# A minibinder for the C. elegans HIF prolyl hydroxylase domain

The target is the Fe2OG dioxygenase domain of hypoxia-inducible factor prolyl hydroxylase from Caenorhabditis elegans. The site lies on its β-strands and neighbouring loops, including a stretch near the start of the domain's sequence. The binder is a minibinder of 91 residues. All structures here are computer models, and every effect on binding is predicted from them rather than measured.

Target sequence: GRSRAMLAIYPGNGTRYVKHVDNPVKDGRCITTIYYCNENWDMATDGGTLRLYPETSMTPMDIDPRADRLVFFWSDRRNPHEVMPVFRHRFAITIWYMD

Starting binder: NLYDELKGFKQKLDIDVEGLELEVRIDVGSDPESEDDSGSIRVRVRRIDDSSSSSVDVDVEIDEETGIRRYTFDPDSVSDDGDEDIFRVRR

The predicted pose of the binder on its target:
């Protein structure tokens, strides 16, 4: 099944999201998909990276939320992630796919 | 505050997910007729290849600790009629 779409808006005043897991349920059948829509994003001044900690990697992955970027990952404990402090309005549309 | 930071912001987005093309329009403005939220956020979502007309219900949640706003809607029910009236917030 597919969830409803969620548009998340960060207010850009240093807002962050602590490291978390989207769906810690153990069945492993949920995928997080995120579409980023932030035009002309500058990592040095705007911040707001998606920091992904895949359990298969010893180092985190930093993904900037630039327009037209689509990100997929398993929603369970395999992919903890956080949003680093953001200093500009940050828009993301998330859809979850469940079996 | 968030509305002061967002006032006057407008962005139109075209999105393709699983063969669905969605137009997401985000309009942030001050609504002087609003009773206590000194502004409004209008989110219009339209399916690009569907000319059926119907309003999209949008659920709104604000995380008080972070200030993050979440707008939840069903992309399959998106109207393309171009009547960009404010999406109705349901609780």
């Amino acid at each position: 099944g597919r969830s409803r779409a969620m548009l998340a808006i960060y207010p850009g005043n240093g807002t962050r999201y602590v490291k978390h897991v989207d769906n810690p349920v153990k069945d492993g059948r949920c995928i997080t998909t995120i579409y980023y829509c932030n035009e002309n994003w500058d990592m040095a001044t705007d911040g707001g990276t998606l920091r992904l900690y895949p359990e298969t990697s010893m180092t985190p992955m930093d993904i900037d939320p630039r327009a037209d970027r689509l990100v997929f990952f398993w929603s369970d404990r395999r992919n903890p992630h956080e949003v680093m402090p953001v200093f500009r309005h940050r828009f993301a549309i998330t859809i979850w796919y469940m079996d | 505050n968030l509305y002061d930071e967002l006032k006057g912001f407008k962005q139109k987005l075209d999105i393709d997910v699983e063969g669905l093309e969605l137009e997401v329009r985000i309009d942030v403005g001050s609504d002087p007729e609003s009773e206590d939220d000194s502004g409004s956020i209008r989110v219009r979502v339209r399916r690009i290849d569907d000319s059926s007309s119907s309003s999209v219900d949008v659920d709104v949640e604000i995380d008080e600790e972070t200030g993050i706003r979440r707008y939840t809607f069903d992309p399959d029910s998106v109207s393309d009629d171009g009547d960009e009236d404010i999406f109705r917030v349901r609780r």

In the starting model, binder strand 6 pairs with a target strand: binder R69, Y71 and F73 make backbone hydrogen bonds with target I9, L7 and A5, respectively. Binder L13 and I15, on strand 1, rest against target C37 and Y35. Binder D59 and D76 form salt bridges with target R4 and R2.

Each trial makes one or more replacements in the template, meaning the best design so far, and is compared with it. Replacements always refer to binder residues.

## Trial 1: R69H

With R69H, predicted affinity stays about the same. In the template, R69 on strand 6 bonds to target I9 through its backbone, which histidine could do as well in principle. The variant's pose is too uncertain to show whether it does. The template keeps R69.

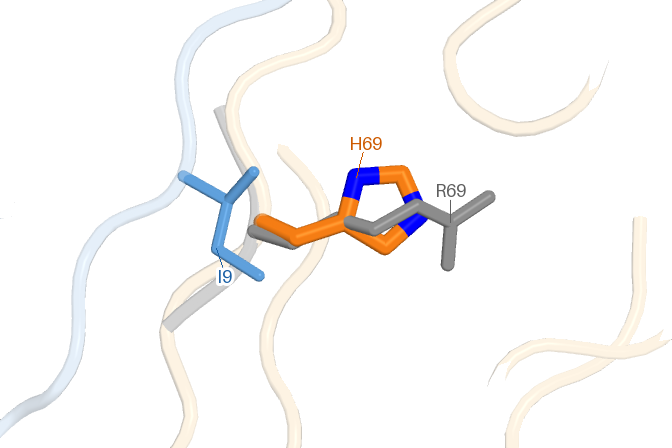
R69H beside target I9, with the old side chain in gray, the new one in orange and target residues in blue, as in all the close-ups. Each close-up shows one of several predicted models, with close polar atoms joined by dashes; the text goes by what most predictions agree on, which may be fewer bonds.

## Trial 2: Q11K

Q11K scores level with the template. Glutamine at this strand 1 position only grazes target C37 and E39, and lysine makes similarly faint contact with target Y35 and D68. Elsewhere, binder T72 gains a backbone hydrogen bond to target R4. The added positive charge finds no firm partner, which may explain the flat result, and the replacement is not kept.

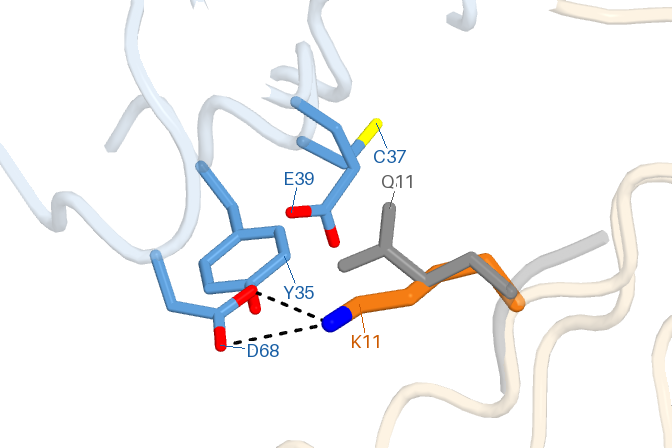
Q11K with target Y35, C37, E39 and D68, the old binder laid onto the new pose.

## Trial 3: E5M

Computed binding hardly moves with E5M. In helix 1, E5 has no stable contact with the target, whereas methionine lies against target Y97 in a shifted pose. A flexible, nonpolar side chain is a reasonable partner for an aromatic ring, but the contact brings no net predicted gain. E5 stays.

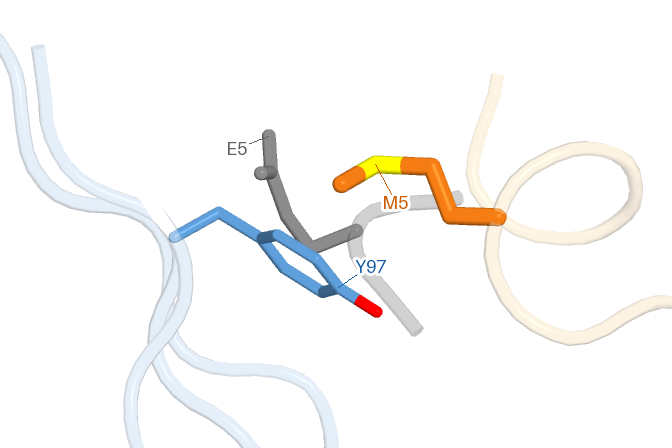
E5M and target Y97, with the old binder superimposed on the new pose.

## Trial 4: F9L, Q11E and V89I

Together, F9L, Q11E and V89I leave the prediction essentially unchanged. Binder positions 9, on strand 1, and 89, in a loop, have no lasting target contact before or after. Glutamate at 11 gives up the glutamine's light touch on target C37 and E39. The pose moves, and binder P75 loses contact with target R4. These residues contribute little to this interface, which fits the result. None of the replacements is retained.

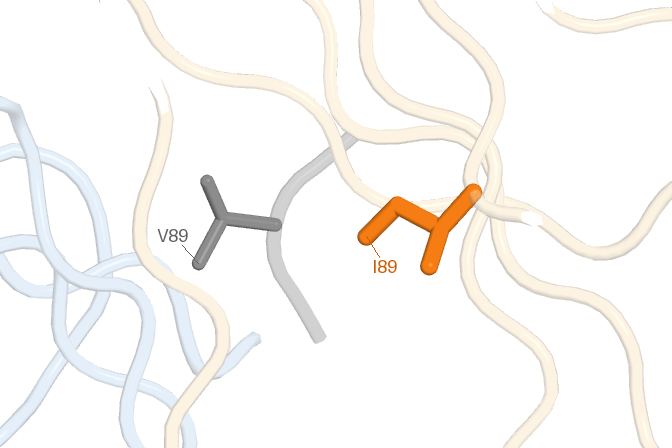
V89I, with the old binder laid onto the new pose and no target residue near enough to draw.

## Trial 5: D14I

D14I increases predicted affinity. Neither aspartate nor isoleucine at this strand 1 position holds a contact with the target, so the effect appears indirect. The pose shifts: binder I41 now packs against target I9 and binder D74 forms a salt bridge with target R2, while binder P75 leaves target R4.

Isoleucine branches at its β-carbon and favors strands much more than aspartate does. It may therefore steady strand 1 between the contacting residues L13 and I15, though this is an inference. D14I enters the template.

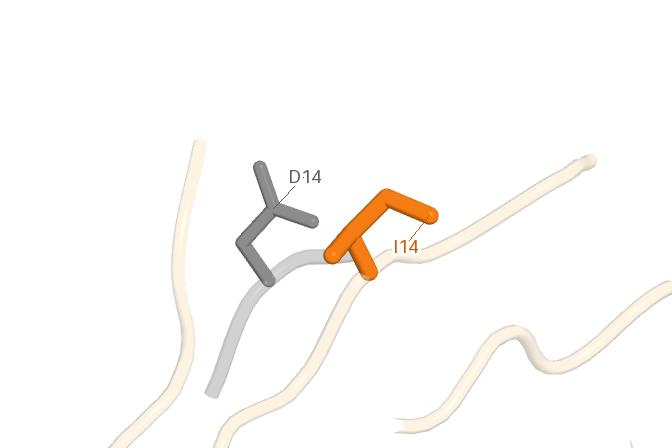
D14I, with no target residue close enough to be shown.

## Trial 6: R69F, Y71M and T72Y

The combination of R69F, Y71M and T72Y comes out behind in the prediction. All three lie on strand 6, and the backbone bonds at 69 and 71 survive. F69 adds packing against target I9, and Y72 reaches target M6 as well as R4, which threonine already touched. M71 keeps the tyrosine's contact with target L7 but loses that with I9.

The added contacts do not deliver a better prediction. Removing the broad ring at 71 is a plausible cost, but no replacement is tested alone here. The template is unchanged.

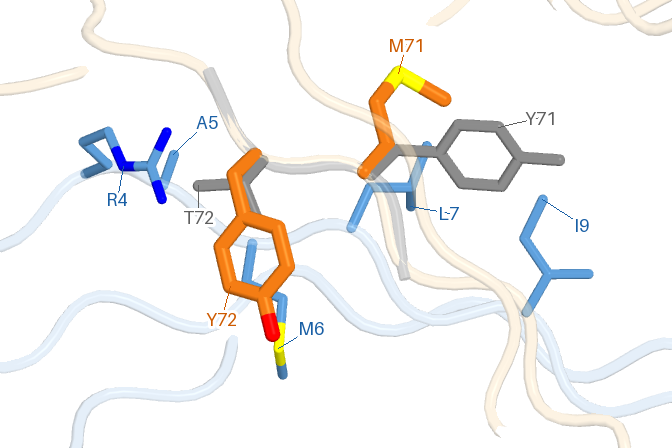
Y71M and T72Y with target R4, A5, M6, L7 and I9.

## Trial 7: F73L

Computed binding goes down with F73L. On strand 6, F73 bonds to the backbone of target A5 and also packs against that residue. The leucine variant yields no reliable pose, so its contacts cannot be described. Alanine offers only a methyl group, and a large, flat ring may cover that shallow surface better than leucine can. F73 remains.

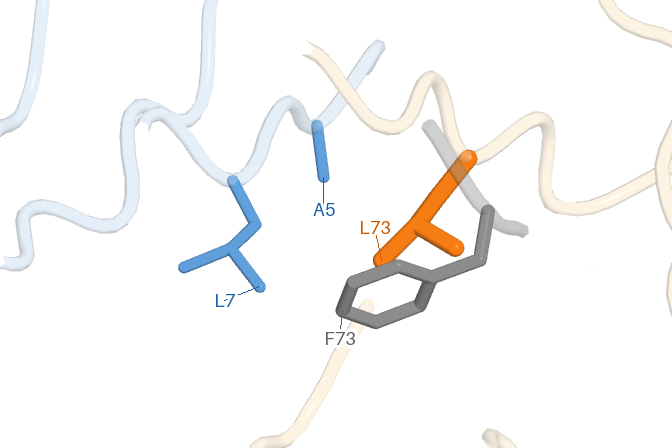
F73L beside target A5 and L7.

## Trial 8: G39E and T72M

The design carrying G39E and T72M scores above the template. On strand 3, G39 has no stable target contact, and glutamate just brushes target P11. On strand 6, methionine preserves the threonine's packing against target R4 and extends it to target M6.

Side chains alternate between the faces of a strand, so target R4 and M6 point the same way, and a long methionine can lie across both. Yet tyrosine reached both in trial 6, so those contacts do not guarantee a gain. Replacing glycine could also stiffen strand 3. The credit cannot be divided, and both replacements are carried forward.

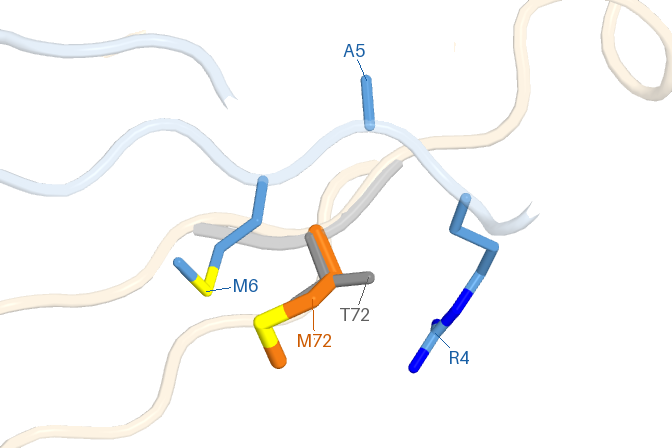
T72M with target R4, A5 and M6.

## Trial 9: D59E

D59E makes no appreciable difference to predicted affinity. Aspartate and glutamate at this strand 5 position both form a salt bridge with target R4. The flexible arginine can presumably accommodate the extra methylene group. The template keeps D59.

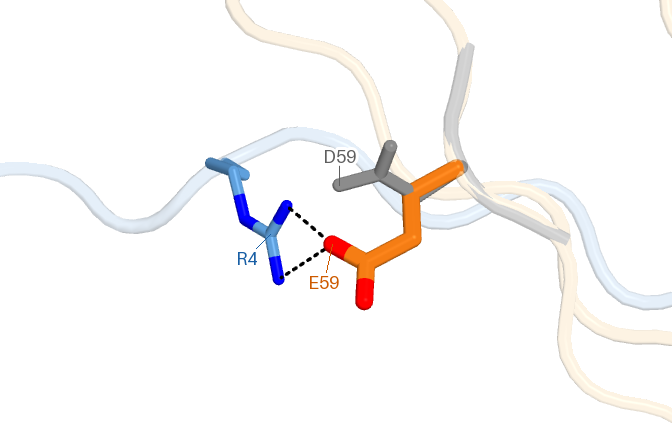
D59E and target R4.

## Trial 10: R70W, Y71I and M72A

With R70W, Y71I and M72A, predicted affinity decreases sharply. Along strand 6, W70 adds target A8 to the M6 contact that arginine made. I71 retains the backbone bond and packing with target L7 but no longer reaches I9. The short A72 touches target M6 and loses R4.

Elsewhere, binder Q11 and L13 gain packing against target F91 and I93, and binder D16 gains a backbone hydrogen bond to target Y35. Binder T66 loses its bond to target T15. Smaller side chains at 71 and 72 may leave the paired strands poorly covered, although the tryptophan could also contribute. All three are discarded.

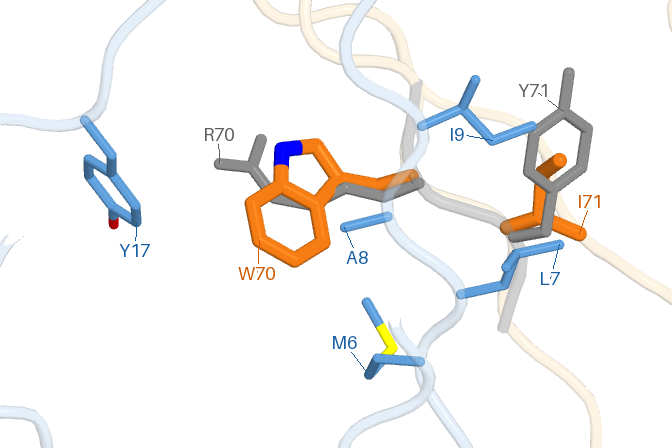
Y71I and R70W with target M6, L7, A8, I9 and Y17.

## Trial 11: Y71E

Y71E on its own falls far behind in the prediction. In the template, the tyrosine bonds to the backbone of target L7 and packs across L7 and I9. No dependable pose emerges for the glutamate variant. A likely explanation is that these nonpolar target side chains lose their aromatic cover and are offered a charge that is costly to bury. This trial isolates position 71 and shows how sensitive it is. Y71 stays.

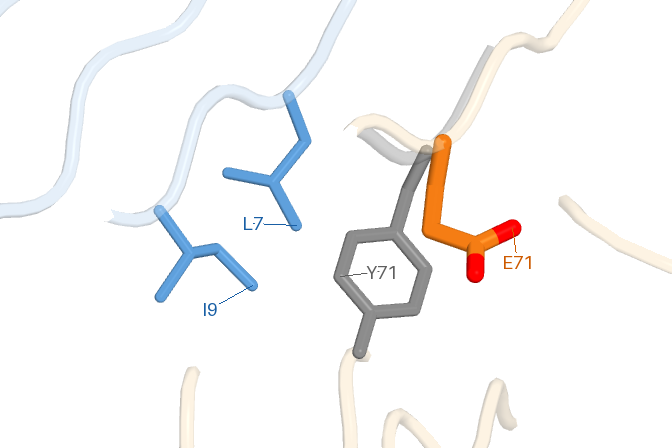
Y71E beside target L7 and I9.

## Trial 12: L13I, I62V and R69H

Computed binding goes up when L13I, I62V and R69H are made together. The local contacts change little. I13 on strand 1 packs against target C37 as leucine did, position 62 on strand 5 still has no stable target contact, and H69 keeps the backbone bond to target I9.

The visible change is in helix 1, where binder L2 now meets target I9 and P11, and binder E5 also rests on P11. Binder I41 loses contact with target I9. The helix contacts may account for the gain, but which replacement brings them about is unclear. R69H alone was neutral on an earlier template. All three are adopted.

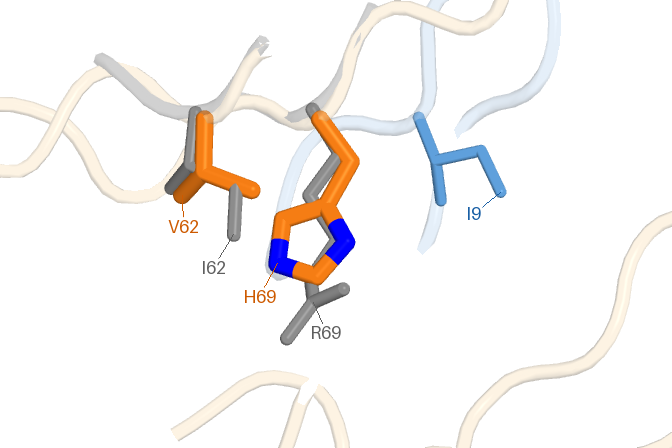
R69H and I62V, with target I9.

## Trial 13: F9A, V43S and Y71H

F9A, V43S and Y71H together score far below the template. Binder F9 by now packs against target F91, and alanine loses that aromatic contact. On strand 3, V43 packs against target L7, which the small, polar serine hardly reaches. H71 keeps the tyrosine's contacts with target L7 and I9, though with a smaller, more polar ring.

Binder L2 and E5 lose their packing on the target, while binder Q11, V28 and I41 pick up target F91, H89 and I9, respectively. Each replacement removes nonpolar surface from the interface, a plausible shared cause of the drop. None is kept.

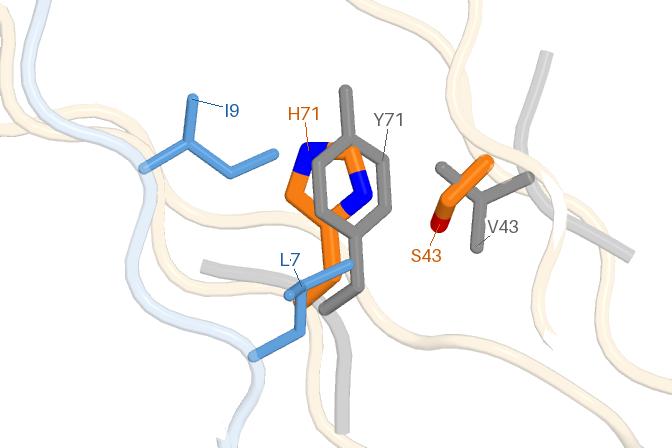
Y71H and V43S with target L7 and I9.

## Trial 14: Q11K

On the current template, Q11K comes out ahead in the prediction. Q11 now donates a hydrogen bond to the backbone of target C37. Lysine preserves that bond and adds packing against target C37 and F91, probably through the methylene groups of its long side chain.

The same replacement was neutral in trial 2, when position 11 made only faint contacts. The intervening changes seem to have placed it where lysine is useful, so a neutral result need not hold in another background. K11 joins the template.

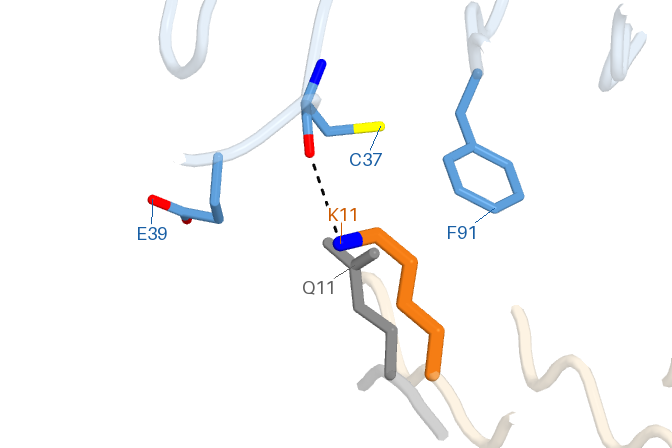
Q11K with target C37, E39 and F91.

## Trial 15: I15V, M72L and D76I

Predicted affinity decreases greatly with I15V, M72L and D76I. On strand 1, I15 packs against target Y35 and I93, and valine, one carbon smaller, only skims them. L72 touches target R4 and M6, where methionine in this template touches M6. In the loop after strand 6, I76 lies against target R2 but cannot form the aspartate's salt bridge.

Looser packing at 15 and the lost charge pair are both reasonable explanations, and the trial cannot separate them from any effect of leucine. The template stands.

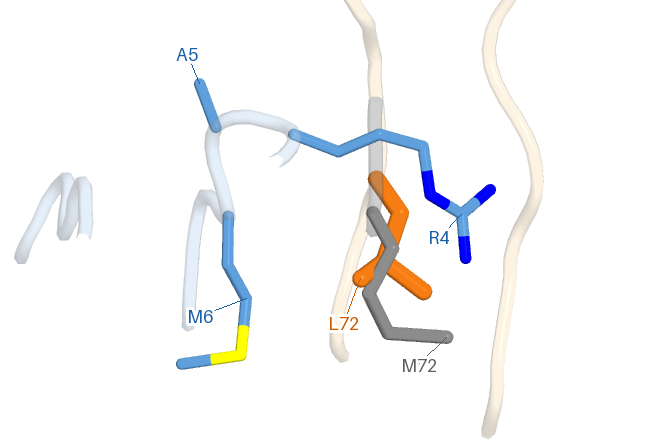
M72L with target R4, A5 and M6.

## Trial 16: D83S

D83S leaves computed binding about where it was. Neither side chain at this loop position makes a lasting contact with the target, so removing the charge has little to act on. D83 is retained.

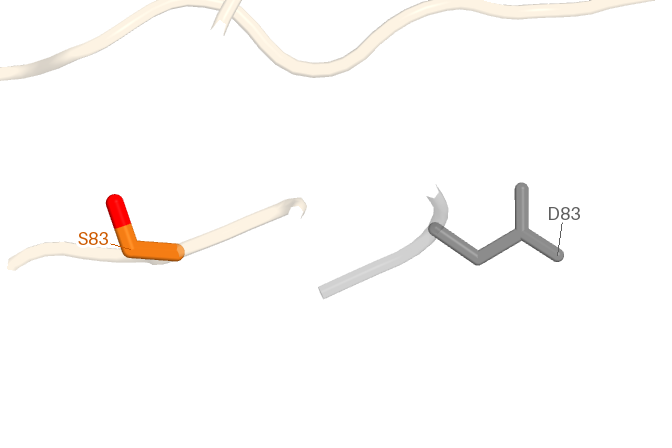
D83S, with the old binder laid onto the new pose and no target residue within drawing range.

## Trial 17: E5N and D59E

The pair E5N and D59E scores below the template. Binder E5 now packs against target P11 and forms a hydrogen bond with the backbone of target G12, and the shorter asparagine does neither. Position 59 has no stable target contact in this template with either acid. Elsewhere, binder K11 loses its packing against target F91, and binder E18 gains a hydrogen bond to target S3.

Since D59E was neutral in trial 9, E5N is the likelier cause, though it is not tested alone. Neither replacement is kept.

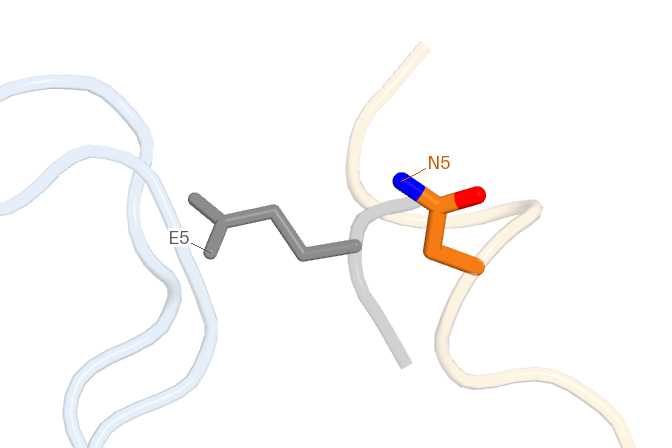
E5N, with the old binder superimposed on the new pose and no target residue near enough to draw.

## The final design

The best design is the one from trial 14, carrying Q11K, L13I, D14I, G39E, I62V, R69H and T72M. It scores far above the starting binder, and its interface is predicted with confidence.

Final binder: NLYDELKGFKKKIIIDVEGLELEVRIDVGSDPESEDDSESIRVRVRRIDDSSSSSVDVDVEVDEETGIHRYMFDPDSVSDDGDEDIFRVRR

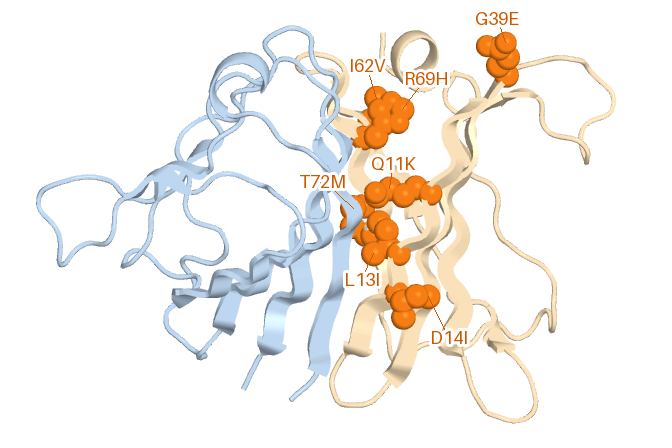
The whole final complex, with the target in pale blue, the binder in pale orange and side chains that differ from the start as orange spheres.

## What this target wants from a binder

The predictions favor a binder strand paired with target A5, L7 and I9 through the backbones of binder positions 73, 71 and 69. They favor large aromatic side chains on that strand: tyrosine at 71 across target L7 and I9, and phenylalanine at 73 over target A5 and M6. Position 69 accepts arginine or histidine, and methionine at 72, against target M6, arrived as part of a favorable pair.

Around this strand, the best model covers the target's nonpolar surface. Binder V43 and I26 meet target L7, binder F9 meets target F91, binder I13 and I15 meet target Y35 and I93, and binder V17 meets target I95 and Y97. Isoleucine at 14 helps in the prediction without a direct contact. Once strand 1 is suitably placed, lysine is favored at 11, where it bonds to the backbone of target C37 and packs against F91. At the margins, binder L2 and E5 rest on target P11, E5 also reaches the backbone of target G12, and binder D76 pairs with target R2.

The predictions argue most directly against glutamate at 71 and leucine at 73. With less certainty, because these changes came in groups, they also disfavor other substitutes for Y71, smaller side chains at 5, 9, 15 and 43, and removal of the negative charge at 76.